# Changes to a minibinder against [ribosomal protein bS18]-alanine N-acetyltransferase

The binder covered a surface of [ribosomal protein bS18]-alanine N-acetyltransferase where the end of a helix runs into a proline-containing loop, beside an acidic turn and a loop bearing an arginine. The binder was a helical miniprotein of 93 residues. All structures and changes in binding described here were predicted rather than measured.

Target sequence: MAPAGLHIEPGQIHDANELARIHAKGFYRGWPGVEFVSFLEDRHCSVYVACDAKRRIAGFALIRAVADEAELLTIAVDPKWRGKKIGHALLKAVFEDLMMSPITRMFLEVEEQNTAAIKLYTRHGFSTISSRKGYYAKADGSAATALVMSRDLG

Starting binder sequence: SRALLKRYQKAAKIALEKVAKKEGLDKEKYKDYLDPNRELTPEDAQKIIDIFEELIIKNAGGNKIPLNQLKKNKEDFIELKELIKEYRKERKQ

The two are predicted to dock like this:
């Protein structure tokens, strides 16, 4: 269930710059608006936005689904909305939407030190299946290990 | 590639079965496409596209599956049809 005053709906092309703004607040290498335009135009990609009645976006999730597998490419919540379970609501909406799809497995990659995100994903049935050393570039010039997590669907 | 085509074939059958059961379609309209040993042809894919098109047209509030999902399923079958055709051309070279 989405937090009070918010609902989950599809992202639109005109959301791209706002998605980029939110993304940049949560990630060292935030994606620009033109990347989000490309994702929003890609029939294999789906964007889920959490927004209020005036369509102010609190957070979003970006999924890519091909054949029987999907990947969570990113999930981001505007810090102003932190602590309101928006990440949980976004993931729940994604899984509900995929119920009638042929998707049988979902994957994601997450920095091993991002314990909050890992906790969220574990709560939603994801488990670690591998790791990749040196996958993420960090601001201090070092590299971090990525965890690959997956979950079975349906 | 051949591996990708196999994944699309599998996904297509899963999608067809889920939609057909939820919408209450007559089993005789779709059951033969679900055989795990049947490799769907472009002609099979087109007949399944036609099934989804019928469901989309009749979605005047009576369908149990959201219209967006039906349209996505139809587009996946269109892509499958084209992948099969492309694979056949590559084998003939």
């Amino acid at each position: 269930m989405a937090p009070a005053g918010l609902h989950i709906e599809p992202g639109q092309i005109h959301d791209a710059n706002e998605l980029a703004r939110i993304h940049a607040k949560g990630f060292y290498r935030g994606w620009p608006g033109v990347e989000f335009v490309s994702f929003l135009e890609d029939r294999h990609c789906s964007v889920y936005v959490a927004c209020d009645a005036k369509r102010r976006i609190a957070g979003f999730a970006l999924i890519r689904a091909v054949a029987d597998e999907a990947e969570l490419l990113t999930i981001a919540v505007d810090p102003k909305w932190r602590g309101k379970k928006i990440g949980h609501a976004l993931l729940k909406a994604v899984f509900e939407d995929l119920m009638m799809s042929p998707i049988t497995r979902m994957f994601l990659e997450v920095e091993e030190q991002n314990t909050a995100a890992i906790k969220l994903y574990t709560r939603h049935g994801f488990s670690t299946i591998s790791s990749r050393k040196g996958y993420y570039a960090k601001a201090d010039g070092s590299a971090a290990t990525a965890l690959v997590m997956s979950r079975d669907l349906g | 590639s051949r591996a990708l085509l196999k994944r699309y074939q599998k996904a297509a059958k899963i999608a067809l079965e889920k939609v057909a059961k939820k919408e209450g379609l007559d089993k005789e309209k779709y059951k033969d496409y679900l055989d795990p040993n049947r490799e769907l042809t472009p002609e099979d894919a087109q007949k399944i596209i036609d099934i989804f098109e019928e469901l989309i047209i009749k979605n005047a509030g009576g369908n149990k599956i959201p219209l967006n999902q039906l349209k996505k399923n139809k587009e996946d079958f269109i892509e499958l049809k084209e992948l099969i055709k492309e694979y056949r051309k590559e084998r003939k070279q």

Binder helix 1 ran from the turn at target V66 to E69 across to target M99 to P102, while helix 4 met target M100, R43 and H44. Each trial was compared with its parent, the best design up to that point.

## 1. Q69L

Binder Q69, in helix 4, rested against target M100. Its replacement with leucine was computed to be unfavorable and was not kept. No reliable pose emerged, but the result suggested that this position benefits from a polar tip despite the neighboring methionine.

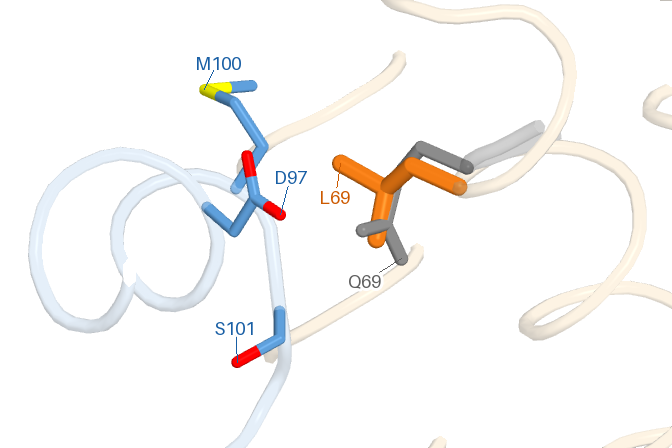
Q69L is shown near target D97, M100 and S101, with the old side chain gray, the new one orange and target residues blue. Here and below, any dashes link polar atoms that lie close in one sampled model; the discussion ignores those that don't recur across predictions.

## 2. K18E/E79D

Binder K18, in helix 1, hydrogen-bonded to the backbone of target M99 and S101 and touched M100. Binder E79 formed a salt bridge with target R43 and a hydrogen bond with H44. Together, K18E/E79D was computed to be strongly unfavorable, and the binder could not be placed with confidence. Glutamate cannot donate hydrogen bonds to backbone carbonyls, and aspartate has a shorter reach than glutamate, so either change could have been responsible.

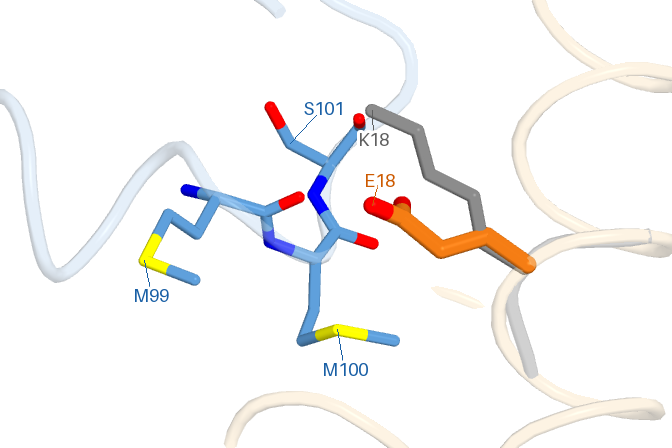
K18E is overlaid on the parent's pose beside target M99, M100 and S101.

## 3. K18R

Arginine replaced the same lysine, which bonded to the backbone of target M99 and S101. The computed effect was strongly unfavorable, with no dependable pose. Keeping the positive charge was evidently not enough in this parent.

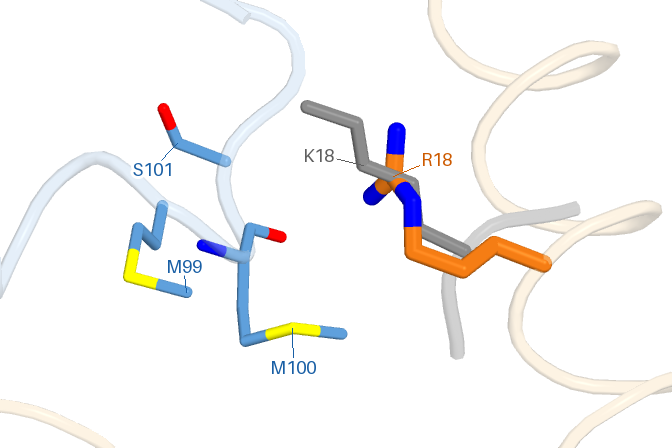
K18R is superimposed on the parent's pose with target M99, M100 and S101.

## 4. K22I

Binder K22, further along helix 1, lay against target M100. Isoleucine was computed to be roughly neutral, and the parent stayed. I22 made no persistent contact, while binder E75 gained a salt bridge with target R43. The lysine's packing therefore seemed dispensable or easily offset.

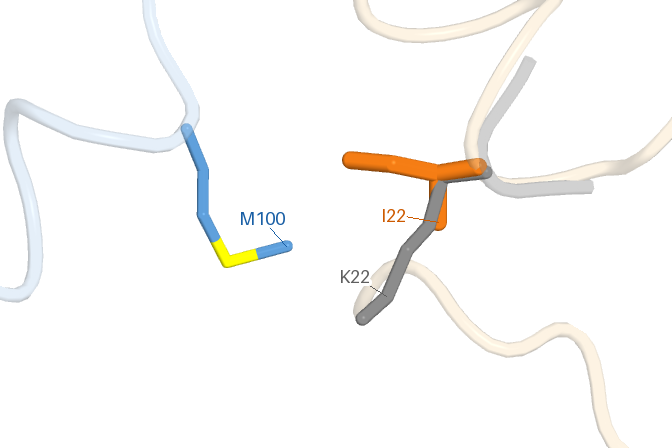
K22I is shown beside target M100.

## 5. K18M

Methionine took the place of binder K18, with its hydrogen bonds to target M99 and S101 and its packing against M100. This change was computed to be strongly unfavorable and gave no trustworthy pose. Methionine is similar in length but uncharged and unable to donate hydrogen bonds, which implied that the lysine's amino group mattered.

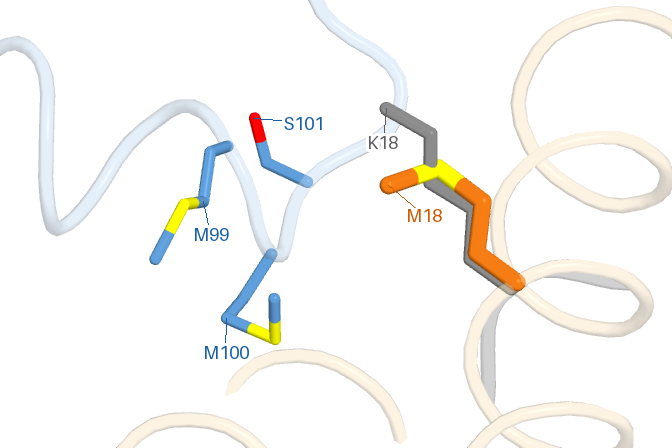
K18M is shown with target M99, M100 and S101.

## 6. A11M

Binder A11, in helix 1, sat against target A67, D68 and P102. Methionine there was computed to be highly unfavorable. The bound arrangement was uncertain, but a long side chain probably did not fit between the target's acidic turn and proline loop.

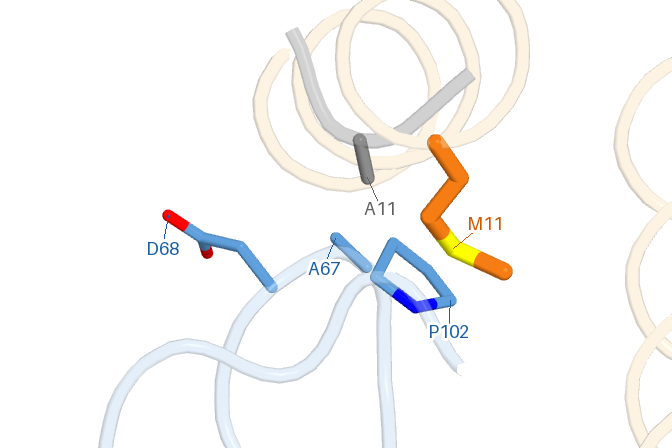
A11M is laid onto the parent's pose among target A67, D68 and P102.

## 7. R7F/I14M

Binder R7 formed salt bridges with target D68 and E69, bonded to the V66 backbone and touched A67, while binder I14 lay on target P102. Changing them to phenylalanine and methionine was computed to be strongly unfavorable, and no clear pose resulted. Lost charge pairing, aromatic bulk or altered packing on the proline could each have contributed.

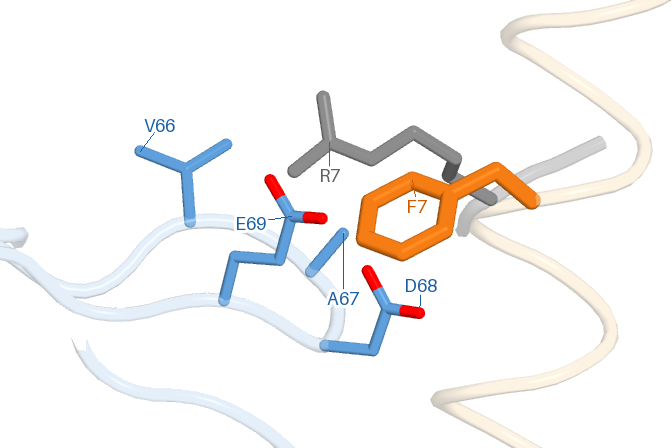
R7F is overlaid on the parent's pose near target V66, A67, D68 and E69.

## 8. Q69R

Arginine replaced binder Q69, whose contact was with target M100. The change was computed to be strongly favorable, and this design became the parent. R69 still packed against M100, added target S101, and engaged target D97 through a salt bridge and a backbone hydrogen bond. Helix 1 contacts were rearranged, including losses at target V66. Arginine likely suited the site because its aliphatic stem could cover the methionine while its charged tip reached the aspartate, which leucine could not do.

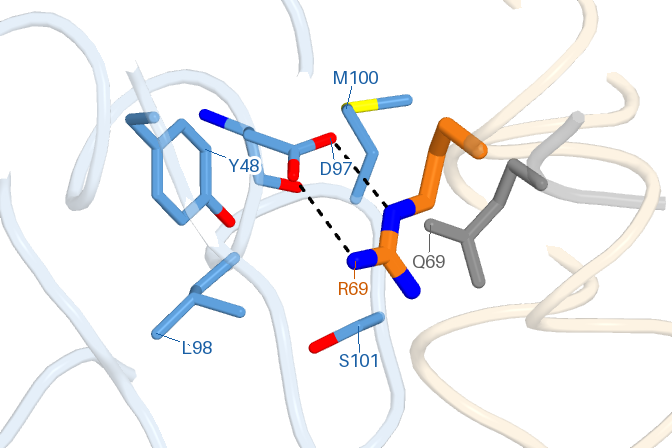
Q69R is shown with target Y48, D97, L98, M100 and S101.

## 9. R69Q/E75F

In helix 4, binder R69 held target D97, M100 and S101, and binder E75 paired with target R43. R69Q/E75F was computed to be strongly unfavorable and yielded no reliable pose. Undoing the previous gain could explain this, so the phenylalanine's own effect remained unknown.

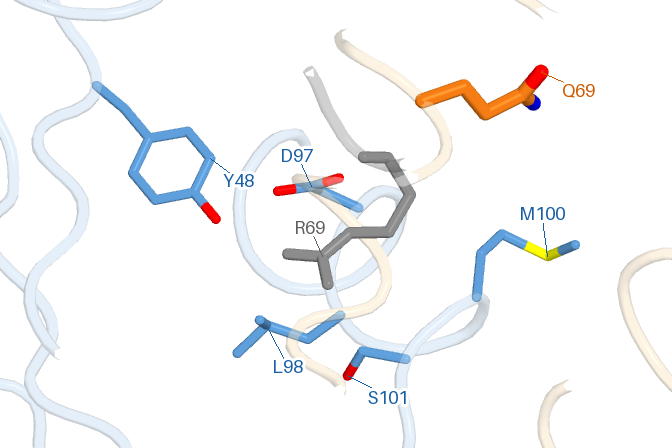
R69Q is superimposed on the parent's pose near target D97, M100 and S101.

## 10. A11V

Binder A11, which touched target P102 in this parent, was changed to valine. The computed outcome was strongly unfavorable, and the binder's placement was unresolved. Taken with A11M, this suggested too little room for even a modestly larger, branched side chain, although valine's weaker helix preference may also have mattered.

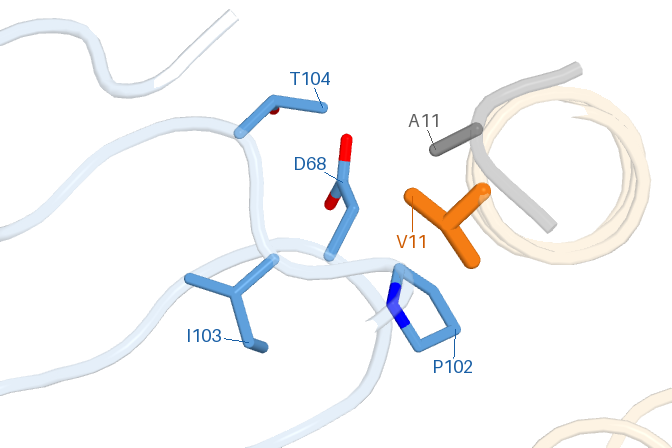
A11V is laid onto the parent's pose beside target D68, P102, I103 and T104.

## 11. K18R/P66R

Binder K18 bonded to the backbone of target M99 and touched M100, whereas binder P66, in helix 4, had no lasting target contact. Arginine at both positions was computed to be favorable, and both changes were carried forward. R18 hydrogen-bonded to the backbone of target L98, S101, I103 and L153 and lay against M99, while R66 rested on M100.

A guanidinium group can donate hydrogen bonds in several directions, which plausibly suited the carbonyls around the helix end. Yet K18R alone had been strongly unfavorable in trial 3. Any benefit from it may have depended on R69, R66 or both, and this trial did not separate the two changes.

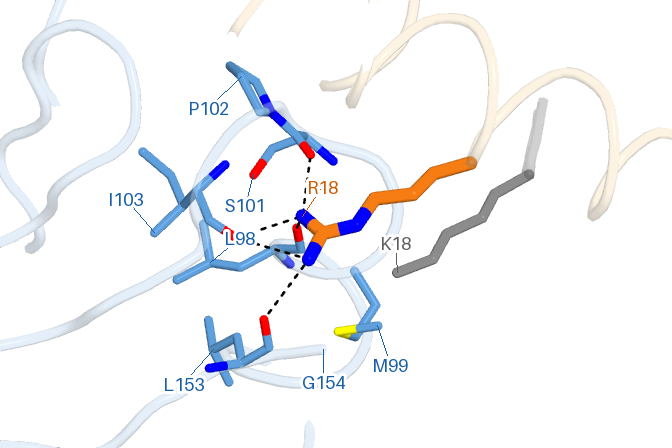
K18R is shown with target L98, M99, S101, I103 and L153.

## 12. R18K/D76N

Binder R18 bonded to the backbone of target L98, S101, I103 and L153, and binder D76 formed a salt bridge with target R43. R18K/D76N was computed to be strongly unfavorable. Lysine retained only the bonds to S101 and I103, and N76 offered R43 a hydrogen bond without charge pairing. Both losses may have contributed.

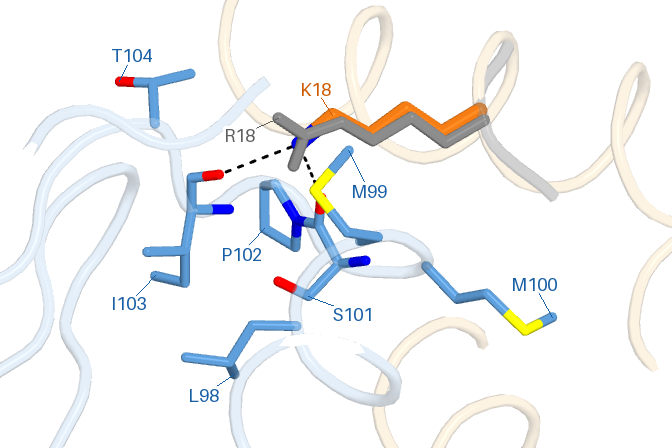
R18K is shown beside the target segment from L98 to T104.

## 13. E75Y

Binder E75 only grazed target R43 in this parent. Tyrosine in its place was computed to be highly unfavorable. Y75 hydrogen-bonded to target Y48 and packed against A65, L98, S101 and I103, but the binder shifted. Despite some further gains, binder I14, A15 and K22 lost their respective contacts with target P102, S101 and M100. Accommodating the ring apparently came at the expense of the fit of helix 1.

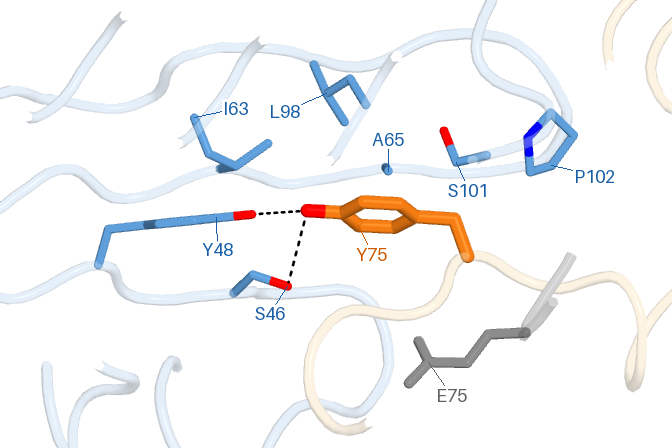
E75Y is shown near target Y48, A65, L98 and S101, with the parent laid onto the new pose.

## 14. A12G/R18K

Binder A12 had no stable contact with the target, while binder R18 held the backbone of target L98, S101, I103 and L153. The computed effect of A12G/R18K was unfavorable. G12 likewise made no lasting contact, and K18 kept target M99, S101 and I103 but lost L98 and L153. This agreed with a preference for arginine in this parent, although glycine may also have loosened helix 1.

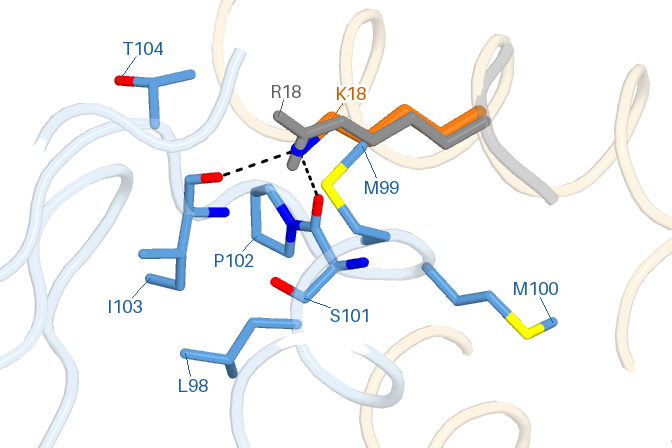
R18K is drawn with target residues L98 through T104.

## 15. I14L/R18H

Leucine replaced binder I14, which lay on target P102 and T104, and histidine replaced the backbone-binding R18. The pair was computed to be strongly unfavorable. L14 merely brushed T104, and H18 bonded only to the backbone of target M99. Binder R7 and R66 also lost their packing against target A67 and M100, respectively. Histidine was probably too short to replace arginine, and leucine's different branching may have added to the cost.

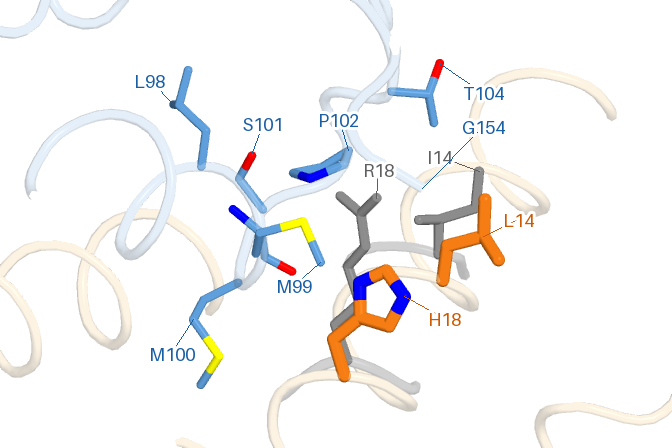
R18H and I14L are shown near target L98, M99, S101, P102 and T104.

## 16. R7G

Binder R7 touched target A67 and formed a salt bridge with D68. Glycine was computed to make little difference, and the parent was retained. G7 had no steady contact and binder I14 left target T104, but binder A11 and L70 gained packing on target P102 and M100. The salt bridge thus seemed dispensable here, hinting that the cost in trial 7 came from phenylalanine, I14M or the different parent.

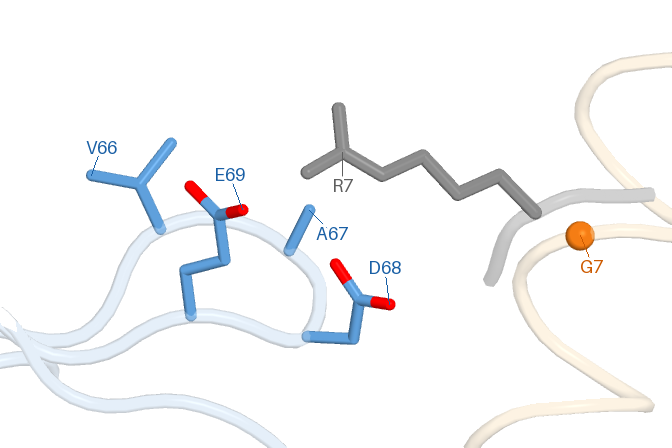
R7G is shown beside target V66, A67, D68 and E69.

## The final design

The best design came from trial 11 and carried K18R/P66R/Q69R. Its binding was computed to be far more favorable than that of the starting design, and its interface was predicted with confidence.

Final binder sequence: SRALLKRYQKAAKIALERVAKKEGLDKEKYKDYLDPNRELTPEDAQKIIDIFEELIIKNAGGNKIRLNRLKKNKEDFIELKELIKEYRKERKQ

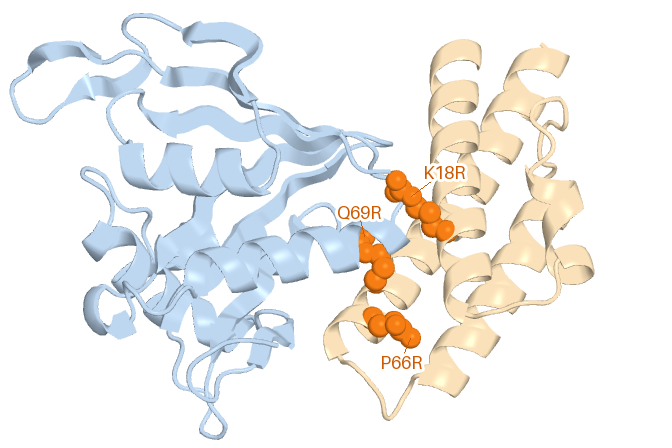
The final complex is shown with the target pale blue, the binder pale orange and the side chains changed by K18R/P66R/Q69R as orange spheres.

## What the target wants from a binder

The predictions favored a binder that gripped target D97 to I103 with both helices. The clearest gain came from arginine at binder position 69, which paired with target D97 while covering M100. Binder position 18 called for a long, positive hydrogen-bond donor directed at the target backbone: lysine in the starting design, and apparently arginine once R66 and R69 were present. Binder position 11 favored alanine over the larger residues tried. Binder I14 on target P102, R66 on target M100, and D76 and E79 opposite target R43 all belonged to the best interface, although none was changed alone.

The predictions argued against bulk at binder position 11, loss of the positive charge at 18, leucine at 69 and tyrosine at 75, where new contacts came with a shifted pose. Binder positions 7 and 22 each tolerated a change that removed their target contacts.